Biochemist: The target is a MoaD/ThiS family protein from a Desulfurococcaceae archaeon, possibly just one domain of it: MVKVRVTYIGSLADVLGLHTEVIEISSDNAVITVGELIKFLCLTRPSFKTFMGSVPLLHVFIDDKEASASDTLKEGDKVTLMPPLYEGG

The starting design is an 88-residue minibinder: MSEEERKLEESKRIFEEAWEALMEEIRENPGVLKDSHFRRRVANLELNYEEAMEGSSPALQRAILKILKQDARELVRRLRELAEEQRQ

Structure prediction before any mutation:
Amino acid sequence: MVKVRVTYIGSLADVLGLHTEVIEISSDNAVITVGELIKFLCLTRPSFKTFMGSVPLLHVFIDDKEASASDTLKEGDKVTLMPPLYEGG
Amino acid sequence: MSEEERKLEESKRIFEEAWEALMEEIRENPGVLKDSHFRRRVANLELNYEEAMEGSSPALQRAILKILKQDARELVRRLRELAEEQRQ
């Protein structure tokens, strides 16, 4: 069982209707990863799943460092989820 | 000041310009605030900014500011659509 604070940036916050929340997740594995957090959000937040289908990628930061799906989460981590920046102005 | 500090200050200035443009459009069209989705988007934009400036590294702050600048500009476009709809 791990509690992390997830912060949604920009259009992602708009889609979800809130800019931040605490997520409590667990896994049968000994390790909880960024990928498992994303899967959990897709399964439990329909608007998040729809948003994920509309973008080519999502940028994830653990604290201040960009992370990949295989990176692990620990209790109290701050996870920032950012949509991609579109080109053009 | 360092190159990183200069880039951050430029990003802040650019965002602040976009934010002020949005605020001016709202002052000119206050009826758009009757739309709850528009209000929520503006509130989330401000909360994203405040949280980032208080707790994020300069590099993450710059990345967030680029997204928020684009969001502020998109909200101006959305505001203009709402204002036109409200004029009938």

Where do they meet?

Structural biologist: All the structures and binding changes here are computed, not measured. The site spans the target's strand residues T7, Y8, I9, F61, K78 and M82, helical A13 and D14, and loop residues including G10, G17, H19, D64, P83 and L85. The binder covers it with its third and fourth helices and the loop between them. Each step is compared with the baseline, the best design so far.

Biochemist: What does I64V + I67T do to the binder?

Structural biologist: Predicted affinity falls sharply. On the fourth helix, both isoleucines rest against the target's I9 and M82, with I67 also reaching P83 and L85. V64 loses M82, and T67 loses L85. Smaller or more polar side chains probably cover this hydrophobic patch less well, though neither substitution can be blamed alone.

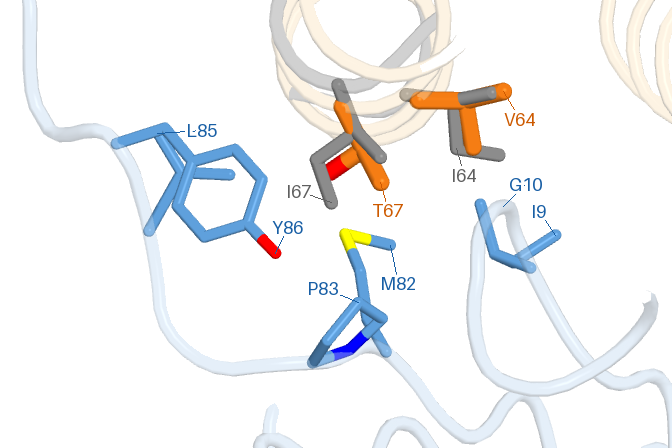
I64V + I67T near the target's I9, M82, P83 and L85, with old side chains gray, new ones orange and target residues blue. Each close-up shows one of several predicted models, with close polar atoms joined by dashes; some don't hold up in repeat predictions, and the text doesn't count them.

Biochemist: And R41F, on the third helix?

Structural biologist: The score hardly moves. R41 forms a salt bridge with the target's D14, whereas F41 lies against the target's Y86 in a different pose. Since the whole binder shifts, this says little about the salt bridge's own worth. The baseline stays.

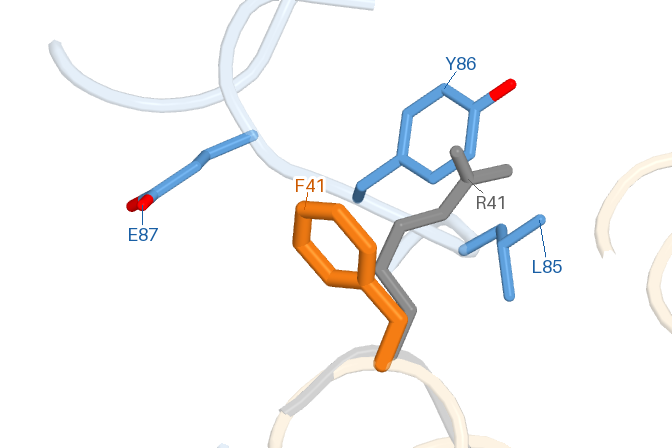
R41F beside the target's L85, Y86 and E87, with the old binder overlaid on the new pose.

Biochemist: How about R77D, on the fourth helix?

Structural biologist: Predicted affinity is essentially unchanged, so R77 stays. Neither side chain makes lasting contact with the target, which may be why reversing the charge matters so little.

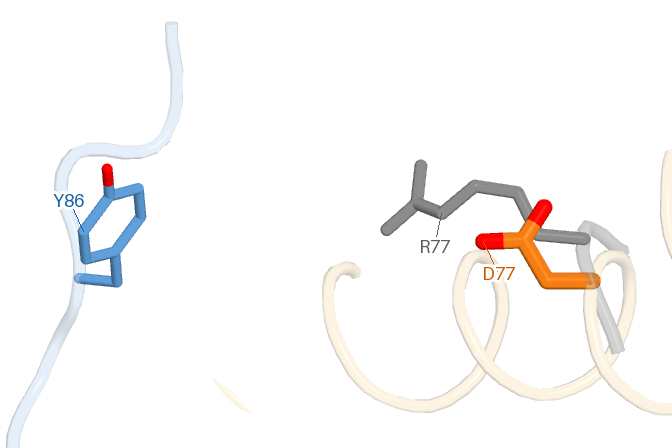
R77D with the target's Y86.

Biochemist: What happens with S57L, in the connecting loop?

Structural biologist: It is expected to hurt badly. S57 sits against the target's D64 and makes a backbone hydrogen bond to it. With leucine, the binder cannot be placed reliably, so the new contacts are unknown. A bulky hydrophobic group may be ill suited to a loop beside a carboxylate.

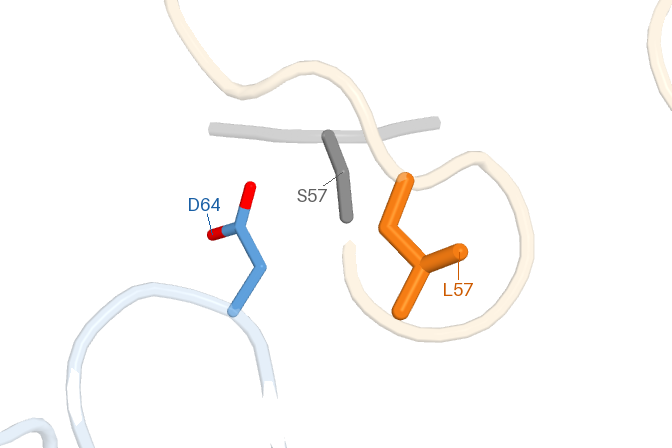
S57L with the target's D64.

Biochemist: What about I67L + Q70K?

Structural biologist: That design is far inferior by the score. L67 touches the same target residues as I67, but K70 only grazes L85, Y86 and E87, where Q70 rested on Y86. The binder's I64 also loses M82. Leucine's different branching might disturb the neighboring packing, but the lysine could contribute too.

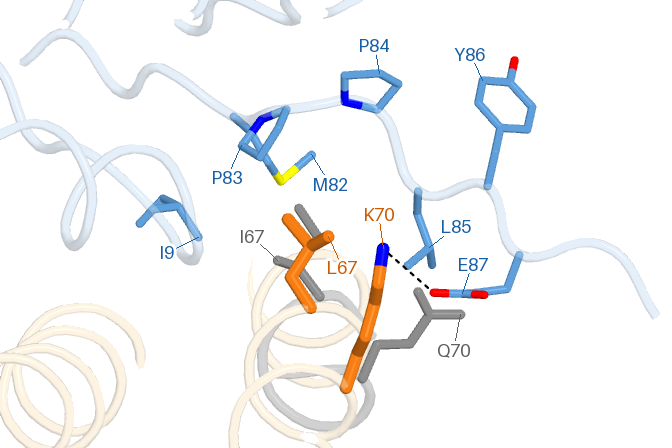
I67L + Q70K near the target's I9, M82, P83, L85 and Y86.

Biochemist: And Q70H alone?

Structural biologist: It is predicted to bind about as tightly, and the baseline stands. H70 gives up the contact with the target's Y86, and the binder's D71 leaves the target's G10. Those contacts seem dispensable, which hints that position 67 mattered more in the previous step, although histidine is not lysine.

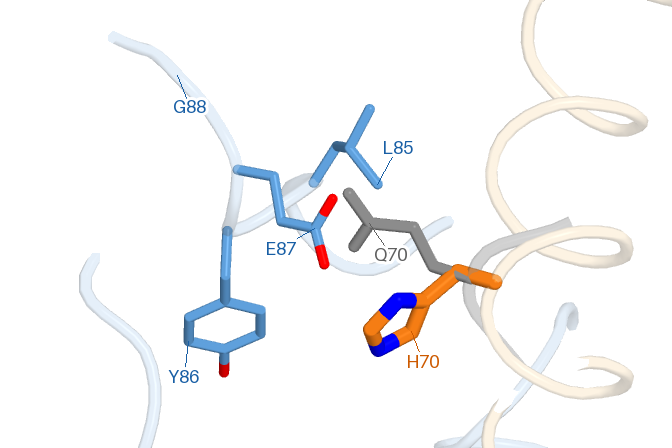
Q70H near the target's L85, Y86 and E87.

Biochemist: Back in the loop, what does S57D give?

Structural biologist: No real change in predicted affinity. The binder adopts another pose, with D57 holding no stable contact. Repulsion from the target's D64 could explain the move, but the contacts don't explain why the score holds. Serine stays.

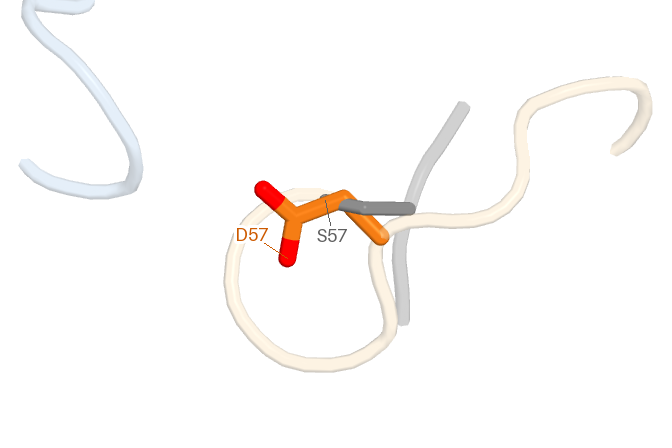
S57D with the old binder overlaid on the new pose and no target residue close enough to draw.

Biochemist: How does L60A fare?

Structural biologist: Predicted affinity falls steeply. L60, on the fourth helix, lies against the target's F61, and the alanine variant has no trustworthy pose. A methyl group is presumably too short to cover that aromatic ring.

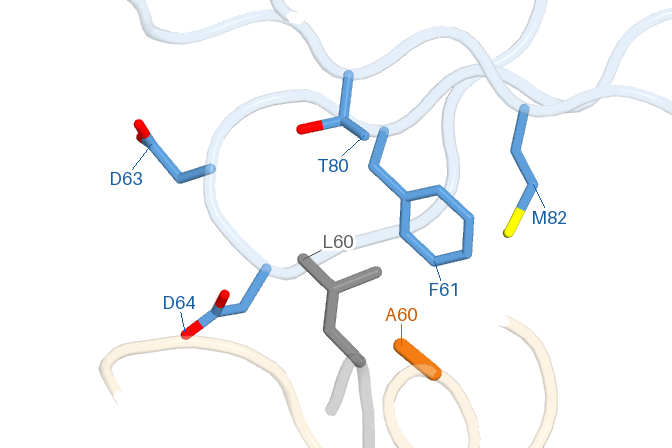
L60A near the target's F61, D64 and M82.

Biochemist: And L47S + L60Y?

Structural biologist: The pair is predicted to bind more weakly. S47, on the third helix, still touches the target's H19, as leucine did. Y60 keeps F61, reaches D64 and hydrogen-bonds to T80, while the binder's S56 gains hydrogen bonds to D64. These gains don't explain the loss, and the substitutions cannot be separated. New polar contacts need not repay the cost of shedding water.

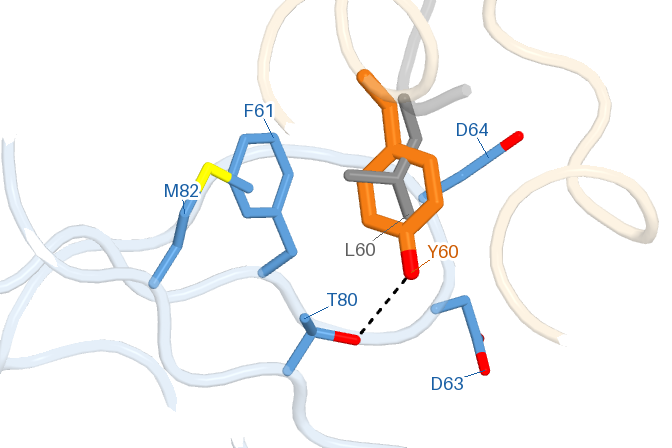
L60Y near the target's F61, D64 and T80.

Biochemist: What comes of R40Q + A63L?

Structural biologist: Predicted affinity rises, and this becomes the baseline. Q40, on the third helix, lies against the target's G17, as arginine did. On the fourth helix, A63 touched only M82, while L63 reaches F61 too. Fuller coverage of that hydrophobic surface is a plausible reason, but removing the arginine's charge may also count.

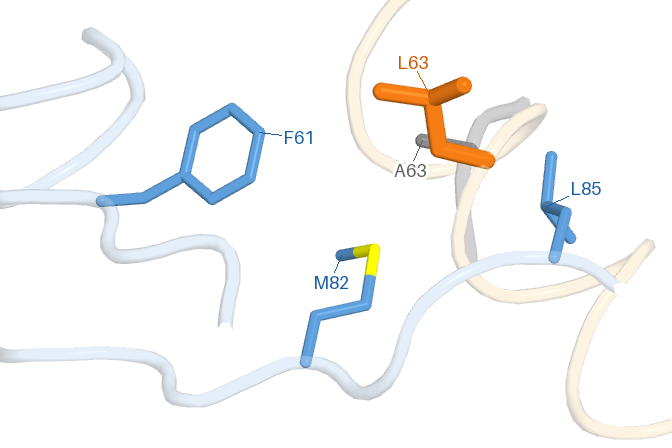
A63L near the target's F61, M82 and L85.

Biochemist: From there, what does Q40A do?

Structural biologist: It is expected to hurt, so Q40 stays. Alanine loses the contact with the target's G17 that both arginine and glutamine make. Glycine offers only backbone, and the binder apparently needs a longer side chain to reach it.

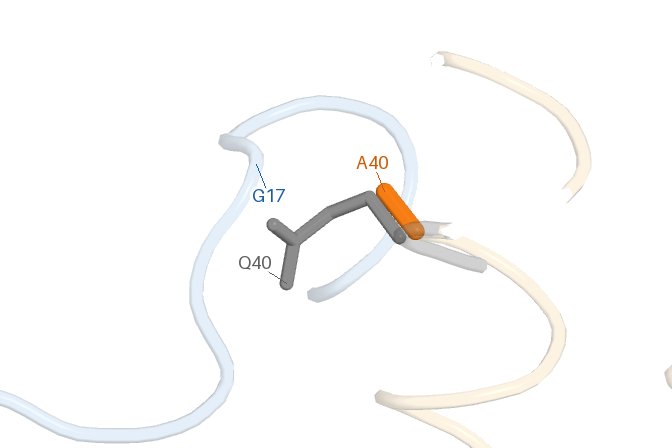
Q40A with the target's G17.

Biochemist: How about S57N + D71L?

Structural biologist: The score is about level, and neither is kept. N57 hydrogen-bonds to the backbone of the target's D64. L71 stays against the target's G10 and removes a negative charge near its D14. Elsewhere, the binder's E51 gains a salt bridge to K78 and S56 a backbone hydrogen bond to D64, but N44 loses its bond to A13 and L63 leaves F61. The gains and losses may cancel.

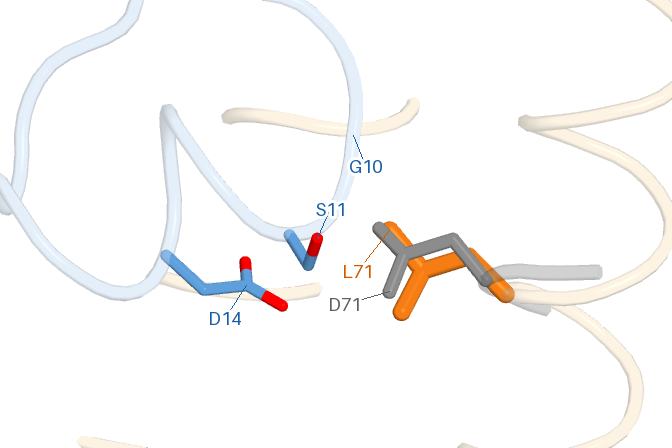
D71L near the target's G10, S11 and D14.

Biochemist: What about E51K, on the third helix?

Structural biologist: The design is predicted to bind much more weakly. E51 hydrogen-bonds to the target's T7, while K51 lies against I9 in an altered pose. Lysine cannot accept a hydrogen bond as glutamate does, and it may be repelled by the target's K78, the glutamate's salt-bridge partner in some of the models.

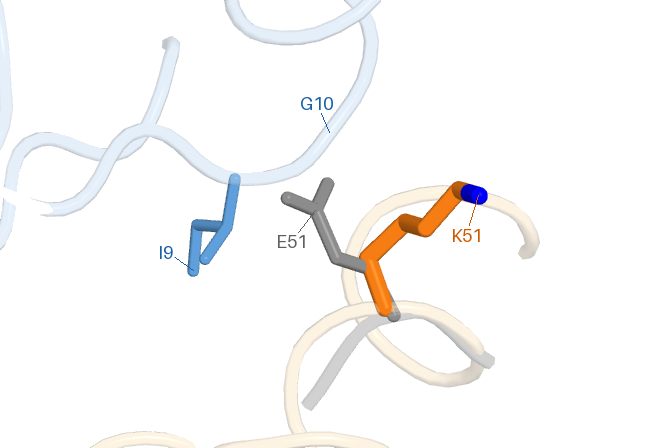
E51K near the target's I9 and G10, with the old binder overlaid on the new pose.

Biochemist: And L60I?

Structural biologist: It is inferior by the score. I60 keeps the target's F61 and also touches D64, so no lost contact accounts for this. Isoleucine branches closer to the backbone and may fit the ring or the helix less well. Taken with the alanine and tyrosine variants, that suggests leucine's particular shape matters.

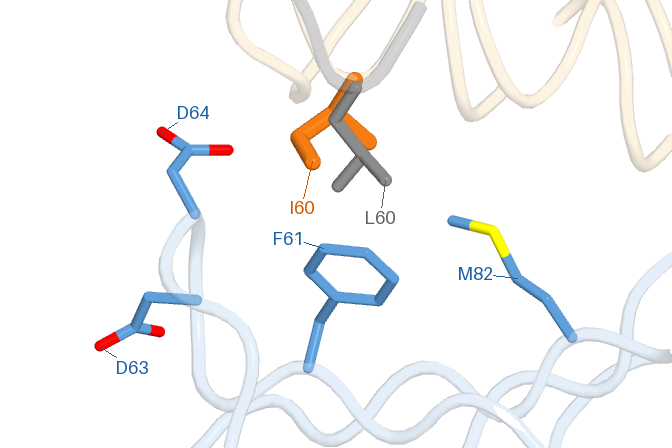
L60I near the target's F61, D64 and M82.

Biochemist: What does L47G do?

Structural biologist: Predicted affinity rises, making this the new baseline. L47 lay against the target's H19, which G47 scarcely brushes. However, the binder's N44, a helical turn away, now touches H19 and hydrogen-bonds to D14. Removing the side chain may let N44 settle closer, outweighing glycine's usual cost in a helix. It also hints that tyrosine was the liability in L47S + L60Y, though serine is never tested alone.

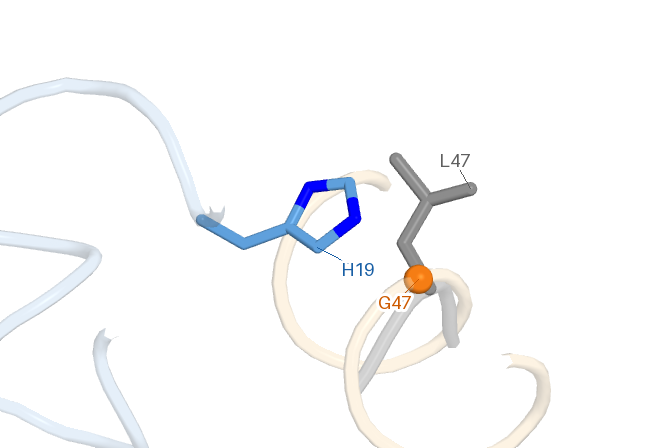
L47G with the target's H19.

Biochemist: How does I64W fare?

Structural biologist: It is expected to hurt greatly. I64 fits against the target's I9 and M82, and with tryptophan no dependable pose emerges. The large, rigid ring probably cannot fit between the two proteins there.

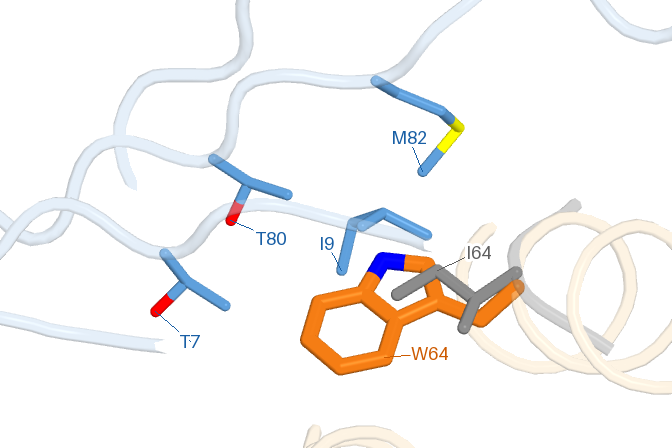
I64W near the target's T7, I9 and M82.

Biochemist: And E46K, on the third helix?

Structural biologist: Predicted affinity holds steady, and E46 stays. Neither residue consistently touches the target, so, as at position 77, the charge appears to matter little.

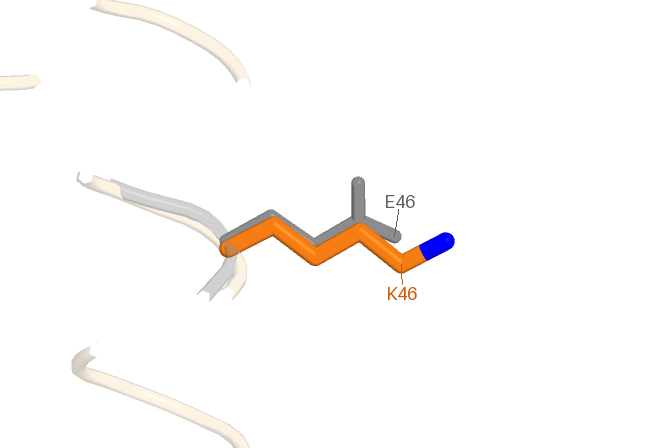
E46K, with no target residue close enough to draw.

Biochemist: Which design comes out best overall?

Structural biologist: The one carrying R40Q + L47G + A63L. It is predicted to bind far more tightly than the start, with a confidently modelled interface. Its sequence is: MSEEERKLEESKRIFEEAWEALMEEIRENPGVLKDSHFRQRVANLEGNYEEAMEGSSPALQRLILKILKQDARELVRRLRELAEEQRQ

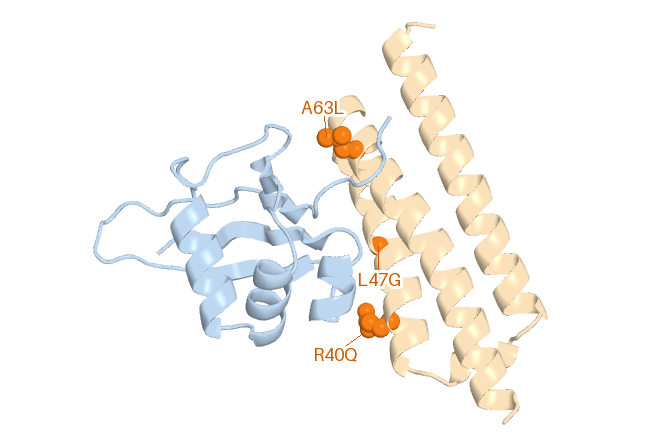
The final complex, with the target pale blue, the binder pale orange and side chains that differ from the start as orange spheres.

Biochemist: So what does this target want from a binder?

Structural biologist: The predictions favor closely fitted aliphatic side chains on the fourth helix: L60 against the target's F61, I64 against I9 and M82, and I67 across I9, M82, P83 and L85. L63 joins them at M82, although its benefit is seen only together with Q40, and its contact with F61 does not persist in the final model.

On the third helix, they favor a largely polar face: Q40 long enough to reach the target's G17, E51 bonding to T7, and glycine at 47, which seems to make room for N44 at A13, D14 and H19. The binder's N48 bonds to the backbone of the target's Y8 and G10, but is never varied. In the loop, position 57 tolerates small polar residues, with serine and asparagine keeping the contact to D64.

They disfavor shrinking, enlarging or reshaping the side chains at 60, 64 and 67, with some of that evidence coming from paired substitutions. They also count against leucine at 57, lysine at 51 and alanine at 40, while charge reversals at 46 and 77, off the interface, offer no predicted gain.